# Reading a nanobody interface on flagellar protein FliT

A glutamate near the N-terminus of the target, flagellar protein FliT from Betaproteobacteria, places a charged side chain amid a largely nonpolar helical site. The binder that faces it is a nanobody of 112 residues. Every structure and effect described here is a computed prediction, and none has been measured.

Target sequence: MNSFEIITIYEAILATTGQMLKAVQSADWENLIVLERECGRLTKILIINDESKMLSGELRQRKVEIIRQILADDAEIRTLTQPWMVQLQNILSNTVTNVGYFRHRTRQ

Starting nanobody: EVQLVESGGGLVQAGGSLRLSCVASGITLNTKYMAWYRQPPGNERDWVATIGLRSTHYADSVKGRFTVSRDNAKNTLYLQMNSLEPEDTATYYCWDLIRQIWGQGTLVTVSS

Modelled complex:
């Protein structure tokens, strides 16, 4: 996978985290589940193929900027779901199933 | 089952043009994140172009001559190839970046 394909995957992840944020804001939990799975698949592609120090100059700057935006989306998602999930856990009085970021952050 | 099928290859004279198509079958594919590759005879597969949500990138060797486009209604990715050179002779493949699947390829032969 070349540098442009790597950047395209980072852009796809950012698009997915933006959609996840919208899903959290509208309480569309089923769509959030689907989006988390897609994000996980995209992340696996990066892990397998991002062995390289091949990104340089403008592409490295673009990657850093995309990562900053992904982290901003992730932080806002965590903020919007954390109090809700704690409240639901208290109501349910149950052990949280550790099956992933997104399921860990939602009721269940 | 998801399959990618390339078509539009053939014999063309140098300076000519061809348009390749890549059609997804089995389910409606999202053509947002795809690429074109080519394999010259006896050589390794080379990257040609990548299409993302809002950007398209080209190998330097094809920049200005090749254009990637898509028609989401037809679930089809296109490669418009202009000003073809003998060095463009190869089997052309489409690649789904998300599903990590290849098409079967279509042969392009550019004669001098």
């Amino acid at each position: 996978m070349n540098s442009f394909e790597i950047i395209t995957i980072y852009e796809a992840i950012l698009a997915t985290t933006g959609q996840m944020l919208k899903a959290v804001q509208s309480a569309d939990w089923e769509n959030l589940i689907v989006l988390e799975r897609e994000c996980g698949r995209l992340t696996k592609i990066l892990i397998i193929n991002d062995e390289s120090k091949m990104l340089s100059g403008e592409l490295r700057q673009r990657k850093v900027e995309i990562i900053r935006q992904i982290l901003a989306d992730d932080a806002e998602i965590r903020t919007l779901t954390q109090p809700w999930m704690v409240q639901l856990q208290n109501i349910l009085s149950n052990t949280v199933t550790n099956v992933g970021y997104f399921r860990h952050r939602t009721r269940q | 089952e998801v399959q990618l099928v390339e078509s539009g290859g053939g014999l063309v004279q140098a300076g000519g043009s061809l348009r390749l198509s890549c059609v997804a079958s089995g389910i409606t594919l999202n053509t947002k994140y795809m690429a074109w590759y080519r394999q010259p005879p006896g050589n390794e597969r080379d990257w040609v172009a990548t299409i993302g949500l809002r950007s398209t990138h080209y190998a330097d060797s094809v920049k200005g001559r090749f254009t990637v486009s898509r028609d989401n209604a037809k679930n089809t990715l296109y490669l418009q190839m202009n000003s073809l050179e003998p060095e463009d002779t190869a089997t052309y493949y489409c690649w789904d970046l998300i599903r990590q699947i290849w098409g079967q390829g279509t042969l392009v032969t550019v004669s001098s």

Numbering runs sequentially along each chain and follows no antibody scheme. At the start, the binder's framework Tyr37 hydrogen-bonds to that glutamate, target Glu5, while framework Trp47 lies against target Asn2 and Phe4. The three binding loops, CDR1 to CDR3, supply the other contacts. Each candidate carries substitutions in the binder and is compared with the template, the best design up to that point.

## 1. L53R/I98K

Q: What follows from L53R/I98K, which adds positive charge to CDR2 and CDR3?

A: The candidate comes out far behind in the prediction and is dropped. In the template, Leu53 only grazes target Ala15, and Ile98 rests on target Leu42. The candidate cannot be placed reliably. Lysine may suit that leucine poorly, but the arginine could also be responsible.

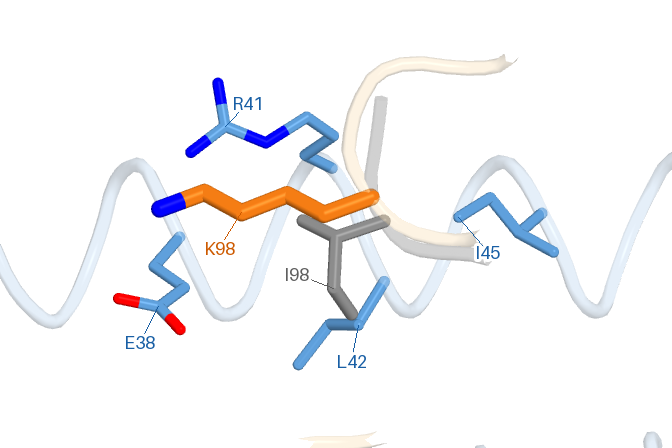
I98K, laid onto the earlier design's pose, near target Glu38, Arg41, Leu42 and Ile45, with the old side chain gray, the new one orange and target residues blue. Throughout, dashed lines are the polar contacts of just the one model drawn; the text follows the consensus of the predictions, so the two can differ.

## 2. Y33I/L53F/L97K/Q100M

Q: How does Y33I/L53F/L97K/Q100M, spanning all three loops, fare?

A: It is predicted to bind far more weakly, and the template stays. The binder's Tyr33 normally covers target Thr8 and Ala12, and its Leu97 meets Glu5, Thr8 and Ile9, whereas Leu53 and Gln100 are peripheral. No trustworthy pose emerges. Losing the ring and burying a charge are plausible causes, though neither is isolated.

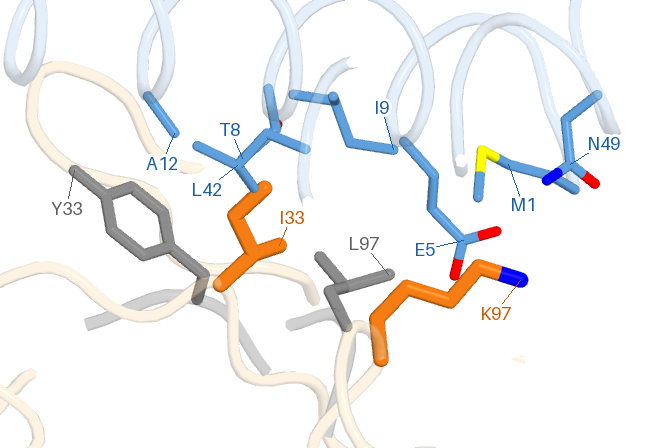
L97K and Y33I, with target residues including Glu5, Thr8, Ile9 and Ala12.

## 3. T50N

Q: What does T50N do in CDR2?

A: It comes out ahead in the prediction and becomes the template. Thr50 simply sits against target Glu5 and Thr8. Asn50 keeps the Glu5 contact and forms a hydrogen bond to Thr8. Its amide reaches farther than threonine's hydroxyl, which probably lets it satisfy the target's polar side chain.

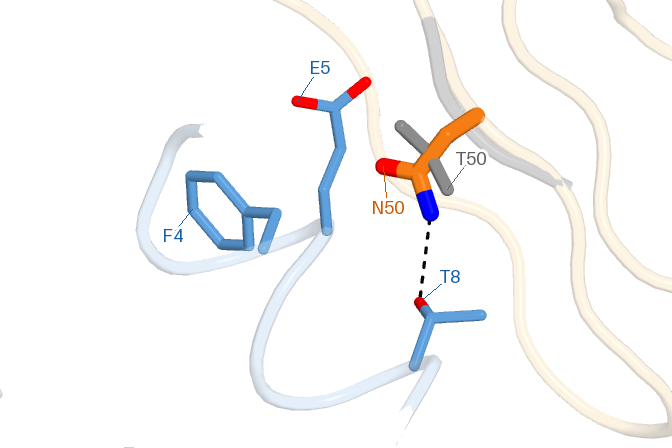
T50N beside target Phe4, Glu5 and Thr8.

## 4. H57W

Q: How does a larger CDR2 ring, H57W, compare?

A: The prediction is about level, so the template keeps His57. Histidine touches target Phe4, and tryptophan extends that contact to Ile7 and Leu59. An indole is a reasonable match for this hydrophobic patch, yet covering more of it brings no clear benefit.

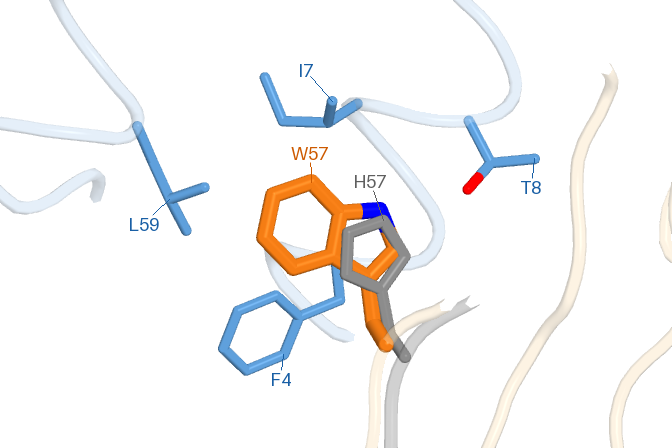
H57W with target Phe4, Ile7, Thr8 and Leu59.

## 5. R54G/H57W

Q: What happens when the tryptophan has a CDR2 partner, in R54G/H57W?

A: Predicted binding is essentially unchanged, and neither substitution is kept here. Trp57 lies against target Phe4 and Leu59, while neither arginine nor glycine at binder position 54 makes a lasting contact. The arginine appears dispensable.

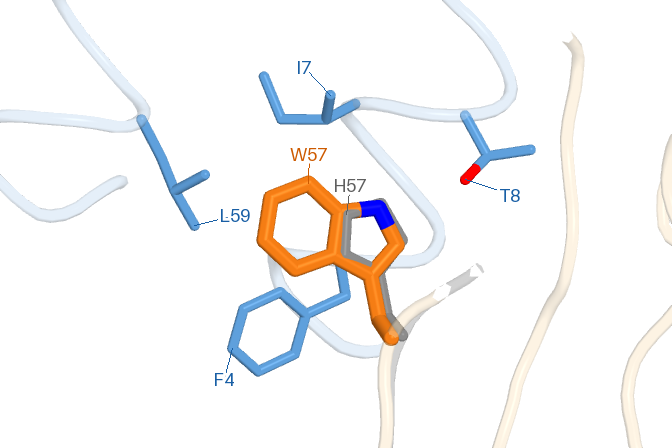
H57W in this pair, near target Phe4, Ile7, Thr8 and Leu59.

## 6. I98V

Q: What is the effect of trimming a CDR3 side chain with I98V?

A: The candidate roughly ties with the template in the prediction and does not replace it. Valine meets target Leu42 just as isoleucine does. Both are branched and hydrophobic, so the extra carbon seems to matter little.

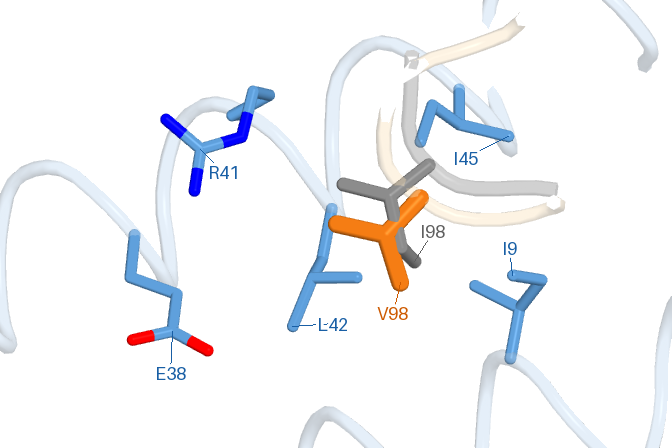
I98V with target residues including Arg41, Leu42 and Ile45.

## 7. R54G/H57W/L97I/I98V

Q: Where does the combination R54G/H57W/L97I/I98V land?

A: It is predicted to bind more tightly, and all four substitutions enter the template. Ile97 retains leucine's contacts with target Glu5, Thr8 and Ile9. Val98 stays on Leu42 and adds a backbone hydrogen bond to Arg41. Trp57 remains on Phe4, and Gly54 has no steady partner.

Elsewhere, binder Trp95 gains a hydrogen bond to target Glu5, and binder Gln100 settles against Ile45. Asn50 loses its Glu5 contact, and Ser55 its hydrogen bond to target Glu11. CDR3 may be seating better. L97I is the only new ingredient, but it is never tried alone, so the credit belongs to the set.

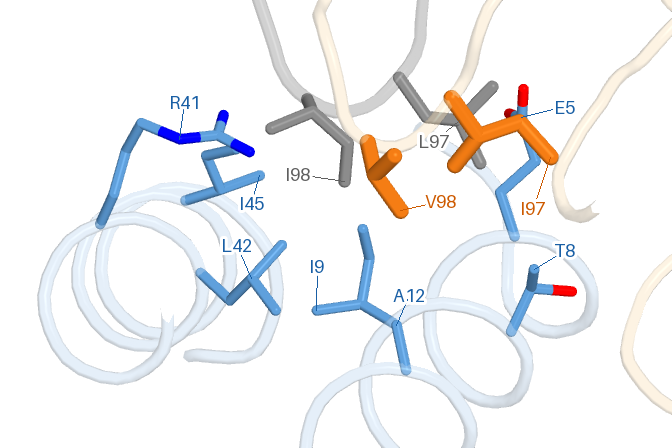
L97I and I98V among target residues including Glu5, Thr8, Ile9, Arg41 and Leu42.

## 8. N50I/I97A

Q: What comes of N50I/I97A, one substitution each in CDR2 and CDR3?

A: The prediction puts it far behind, leaving the template in place. Isoleucine cannot reproduce Asn50's hydrogen bond to target Thr8, and alanine offers little of the surface that Ile97 lays across Glu5, Thr8 and Ile9. Either loss could explain why no dependable complex is found.

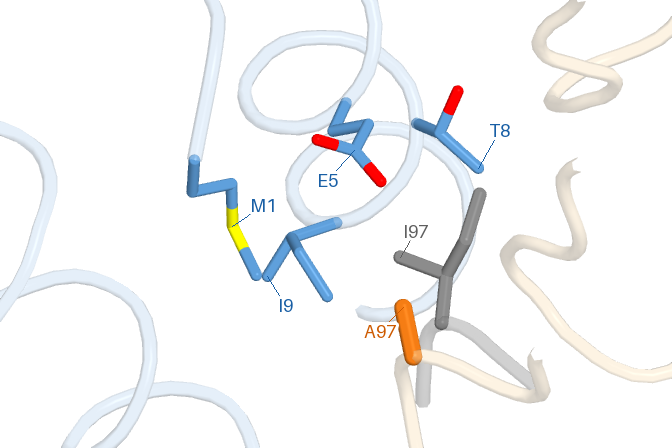
I97A, laid onto the earlier design's pose, with target Met1, Glu5, Thr8 and Ile9.

## 9. L53N

Q: How does a polar residue in CDR2, L53N, compare with leucine?

A: The two come out about even in the prediction, and Leu53 stays. Both hydrogen-bond to target Glu11 through the binder's backbone, which may explain why the side chain can change. A new hydrogen bond from binder Ser55 to target Arg62 gives no evident advantage.

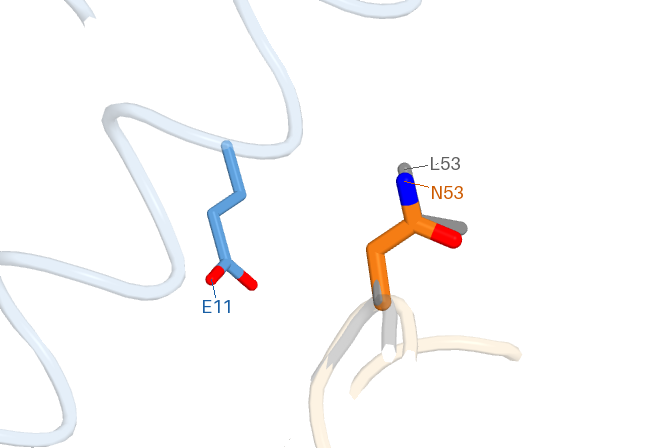
L53N next to target Glu11.

## 10. I51F/I97P

Q: What does the prediction make of I51F/I97P?

A: Predicted binding is much weaker, and the pair is discarded. In the template, Ile51 scarcely reaches target Thr8, while Ile97 lies across Glu5, Thr8 and Ile9. The candidate has no credible pose. Proline could distort CDR3, or phenylalanine could crowd CDR2, and the two effects cannot be separated.

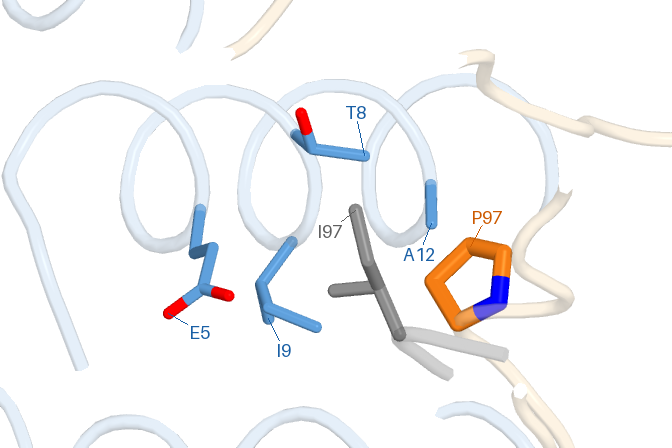
I97P with target Glu5, Thr8, Ile9 and Ala12.

## 11. K32N/T56I

Q: How does K32N/T56I, in CDR1 and CDR2, turn out?

A: This candidate comes out ahead in the prediction and takes over as the template. Neither position holds a steady contact with the target before or after, so the contacts do not explain the gain. An influence on loop shape is possible, and neither substitution can be credited alone.

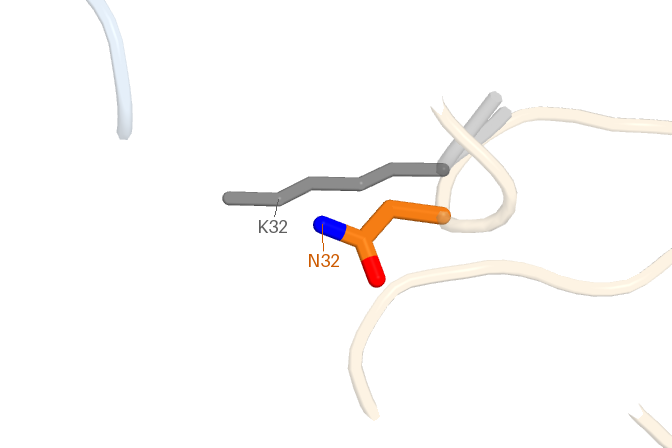
K32N, with no target residue close enough to be drawn.

## 12. T31L

Q: What does T31L, in CDR1, change?

A: Predicted binding hardly moves, and Thr31 is retained. Neither side chain engages the target consistently. Elsewhere, binder Asn50 gains a hydrogen bond to the backbone of target Phe4, and Ser55 bonds to Glu11 as Leu53 lets go of it. These exchanges may roughly cancel.

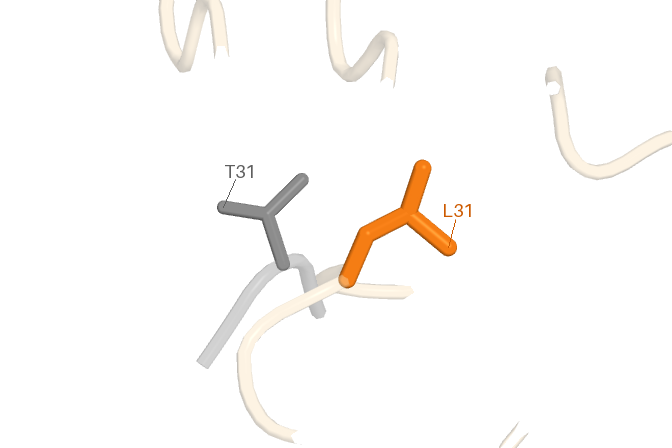
T31L, with no target residue near enough to appear.

## 13. V98Y

Q: What is the result of placing an aromatic ring in CDR3 with V98Y?

A: The candidate is predicted to bind far more weakly, so Val98 stays. Tyrosine still touches target Leu42 and also reaches Glu38, hydrogen-bonding to it. However, the backbone bond to Arg41 disappears, binder Ile97 leaves Glu5, and Leu53 no longer nestles against Glu11. Since isoleucine and valine both fit here, the ring is probably too bulky, and its new hydrogen bond does not compensate.

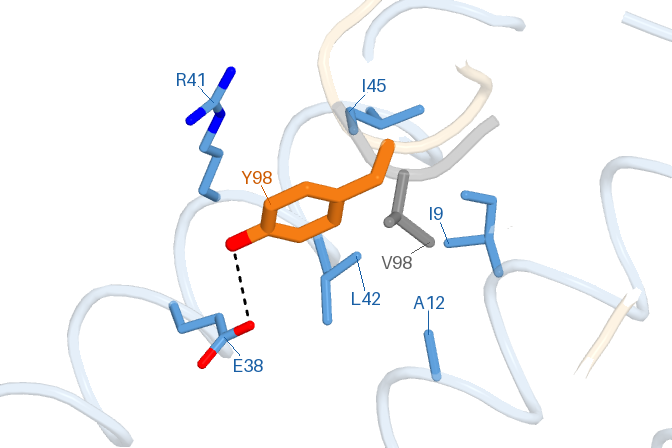
V98Y with target residues including Glu38, Arg41, Leu42 and Ile45.

## 14. Y33N/N50A

Q: How do the smaller side chains of Y33N/N50A perform?

A: They fall far behind in the prediction and are not adopted. Asn33 touches target Thr8 and hydrogen-bonds to its backbone, but gives up tyrosine's cover of Ala12. In the template, Asn50 contacts Phe4 and bonds to both Thr8 and the Glu5 backbone, whereas Ala50 merely brushes Glu5. Binder Trp95 also loses its bond to Glu5. Together, the substitutions seem to hollow out the center of the interface.

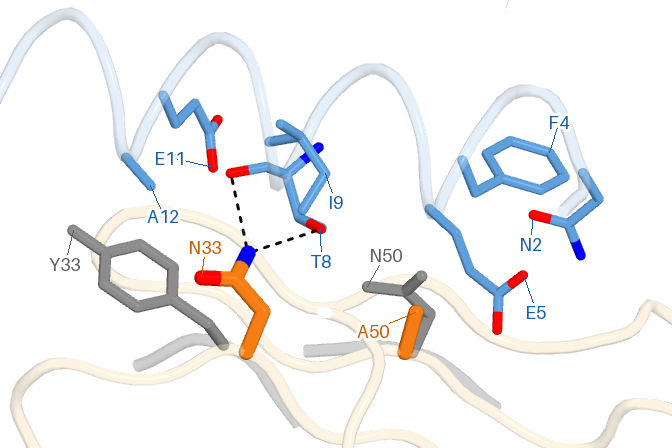
Y33N and N50A with target residues including Phe4, Glu5, Thr8 and Ala12.

## 15. Y33V/G52L/W57P/V98T

Q: What happens with Y33V/G52L/W57P/V98T, spread over the three loops?

A: Much weaker binding is predicted, and the template stands. Val33 keeps only a faint touch on target Ala12, Pro57 abandons Phe4 and Ile7, and Thr98 leans on Arg41 without valine's backbone bond or Leu42 contact. Leu52 reaches Glu11, Ala12 and Ala15, where glycine made little contact.

The whole pose shifts. Binder Tyr37 trades its original Glu5 hydrogen bond for bonds to the target backbone at Phe4 and Glu5, and Trp47 leaves Asn2. No single substitution can be blamed.

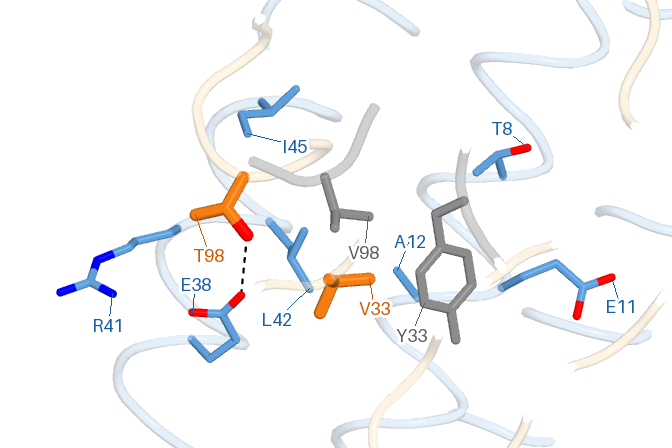
V98T and Y33V with target residues including Thr8, Ala12, Arg41 and Leu42.

## 16. I51H/G54L

Q: Where does the CDR2 pair I51H/G54L end up?

A: It finishes far behind in the prediction and is set aside. In the template, Ile51 and Gly54 only skim target Thr8 and Glu11, respectively, yet the candidate yields no reliable pose. Those slight contacts do not account for the drop. Position 54 has already accommodated arginine, so disturbed loop packing at position 51 is a reasonable but unproven guess.

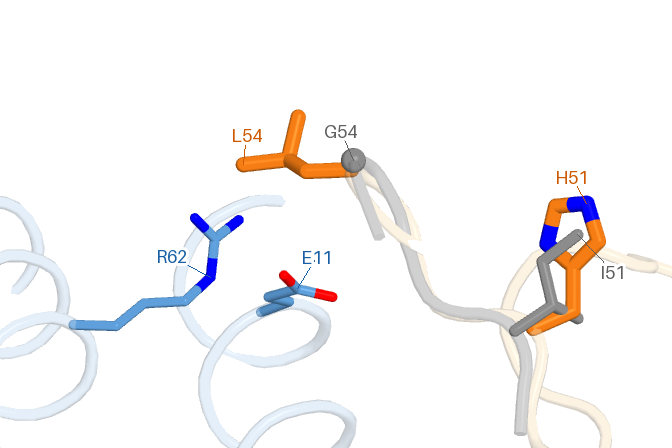
G54L and I51H with target Glu11 and Arg62.

## What the target wants from a binder

The best design is candidate 11, carrying K32N/T50N/R54G/T56I/H57W/L97I/I98V. It comes out far ahead of the starting nanobody in the prediction, and its modelled interface is moderately confident.

Final nanobody: EVQLVESGGGLVQAGGSLRLSCVASGITLNTNYMAWYRQPPGNERDWVANIGLGSIWYADSVKGRFTVSRDNAKNTLYLQMNSLEPEDTATYYCWDIVRQIWGQGTLVTVSS

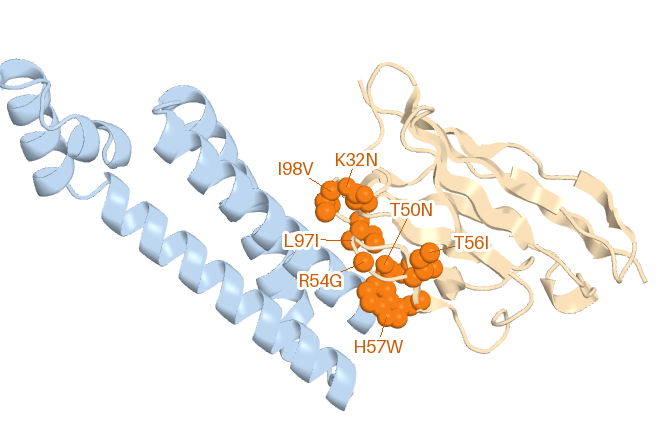
The whole final complex, with the target pale blue, the binder pale orange and side chains that differ from the start shown as orange spheres.

The predictions favor hydrogen-bonding partners for target Glu5 and Thr8, surrounded by close-fitting nonpolar groups. The binder's Tyr37 and Trp95 serve Glu5, and its Asn50 serves Thr8. That asparagine is the one substitution that improves the prediction on its own.

Around this center, the favored binder has Tyr33 over target Thr8 and Ala12, and aromatic rings at positions 47 and 57 against Phe4, with histidine and tryptophan comparable at 57. Position 97 suits leucine or isoleucine against Ile9. Position 98 suits valine or isoleucine against Leu42, with its backbone free to reach Arg41. Position 53 accepts leucine or asparagine, apparently because its backbone supplies the bond to Glu11.

The clearest thing to avoid is a bulky ring such as tyrosine at binder position 98. Lysine at 97 or 98, alanine or proline at 97, loss of Tyr33 or Asn50, and rings at 51 also accompany much weaker predicted binding, though only in combination with other substitutions.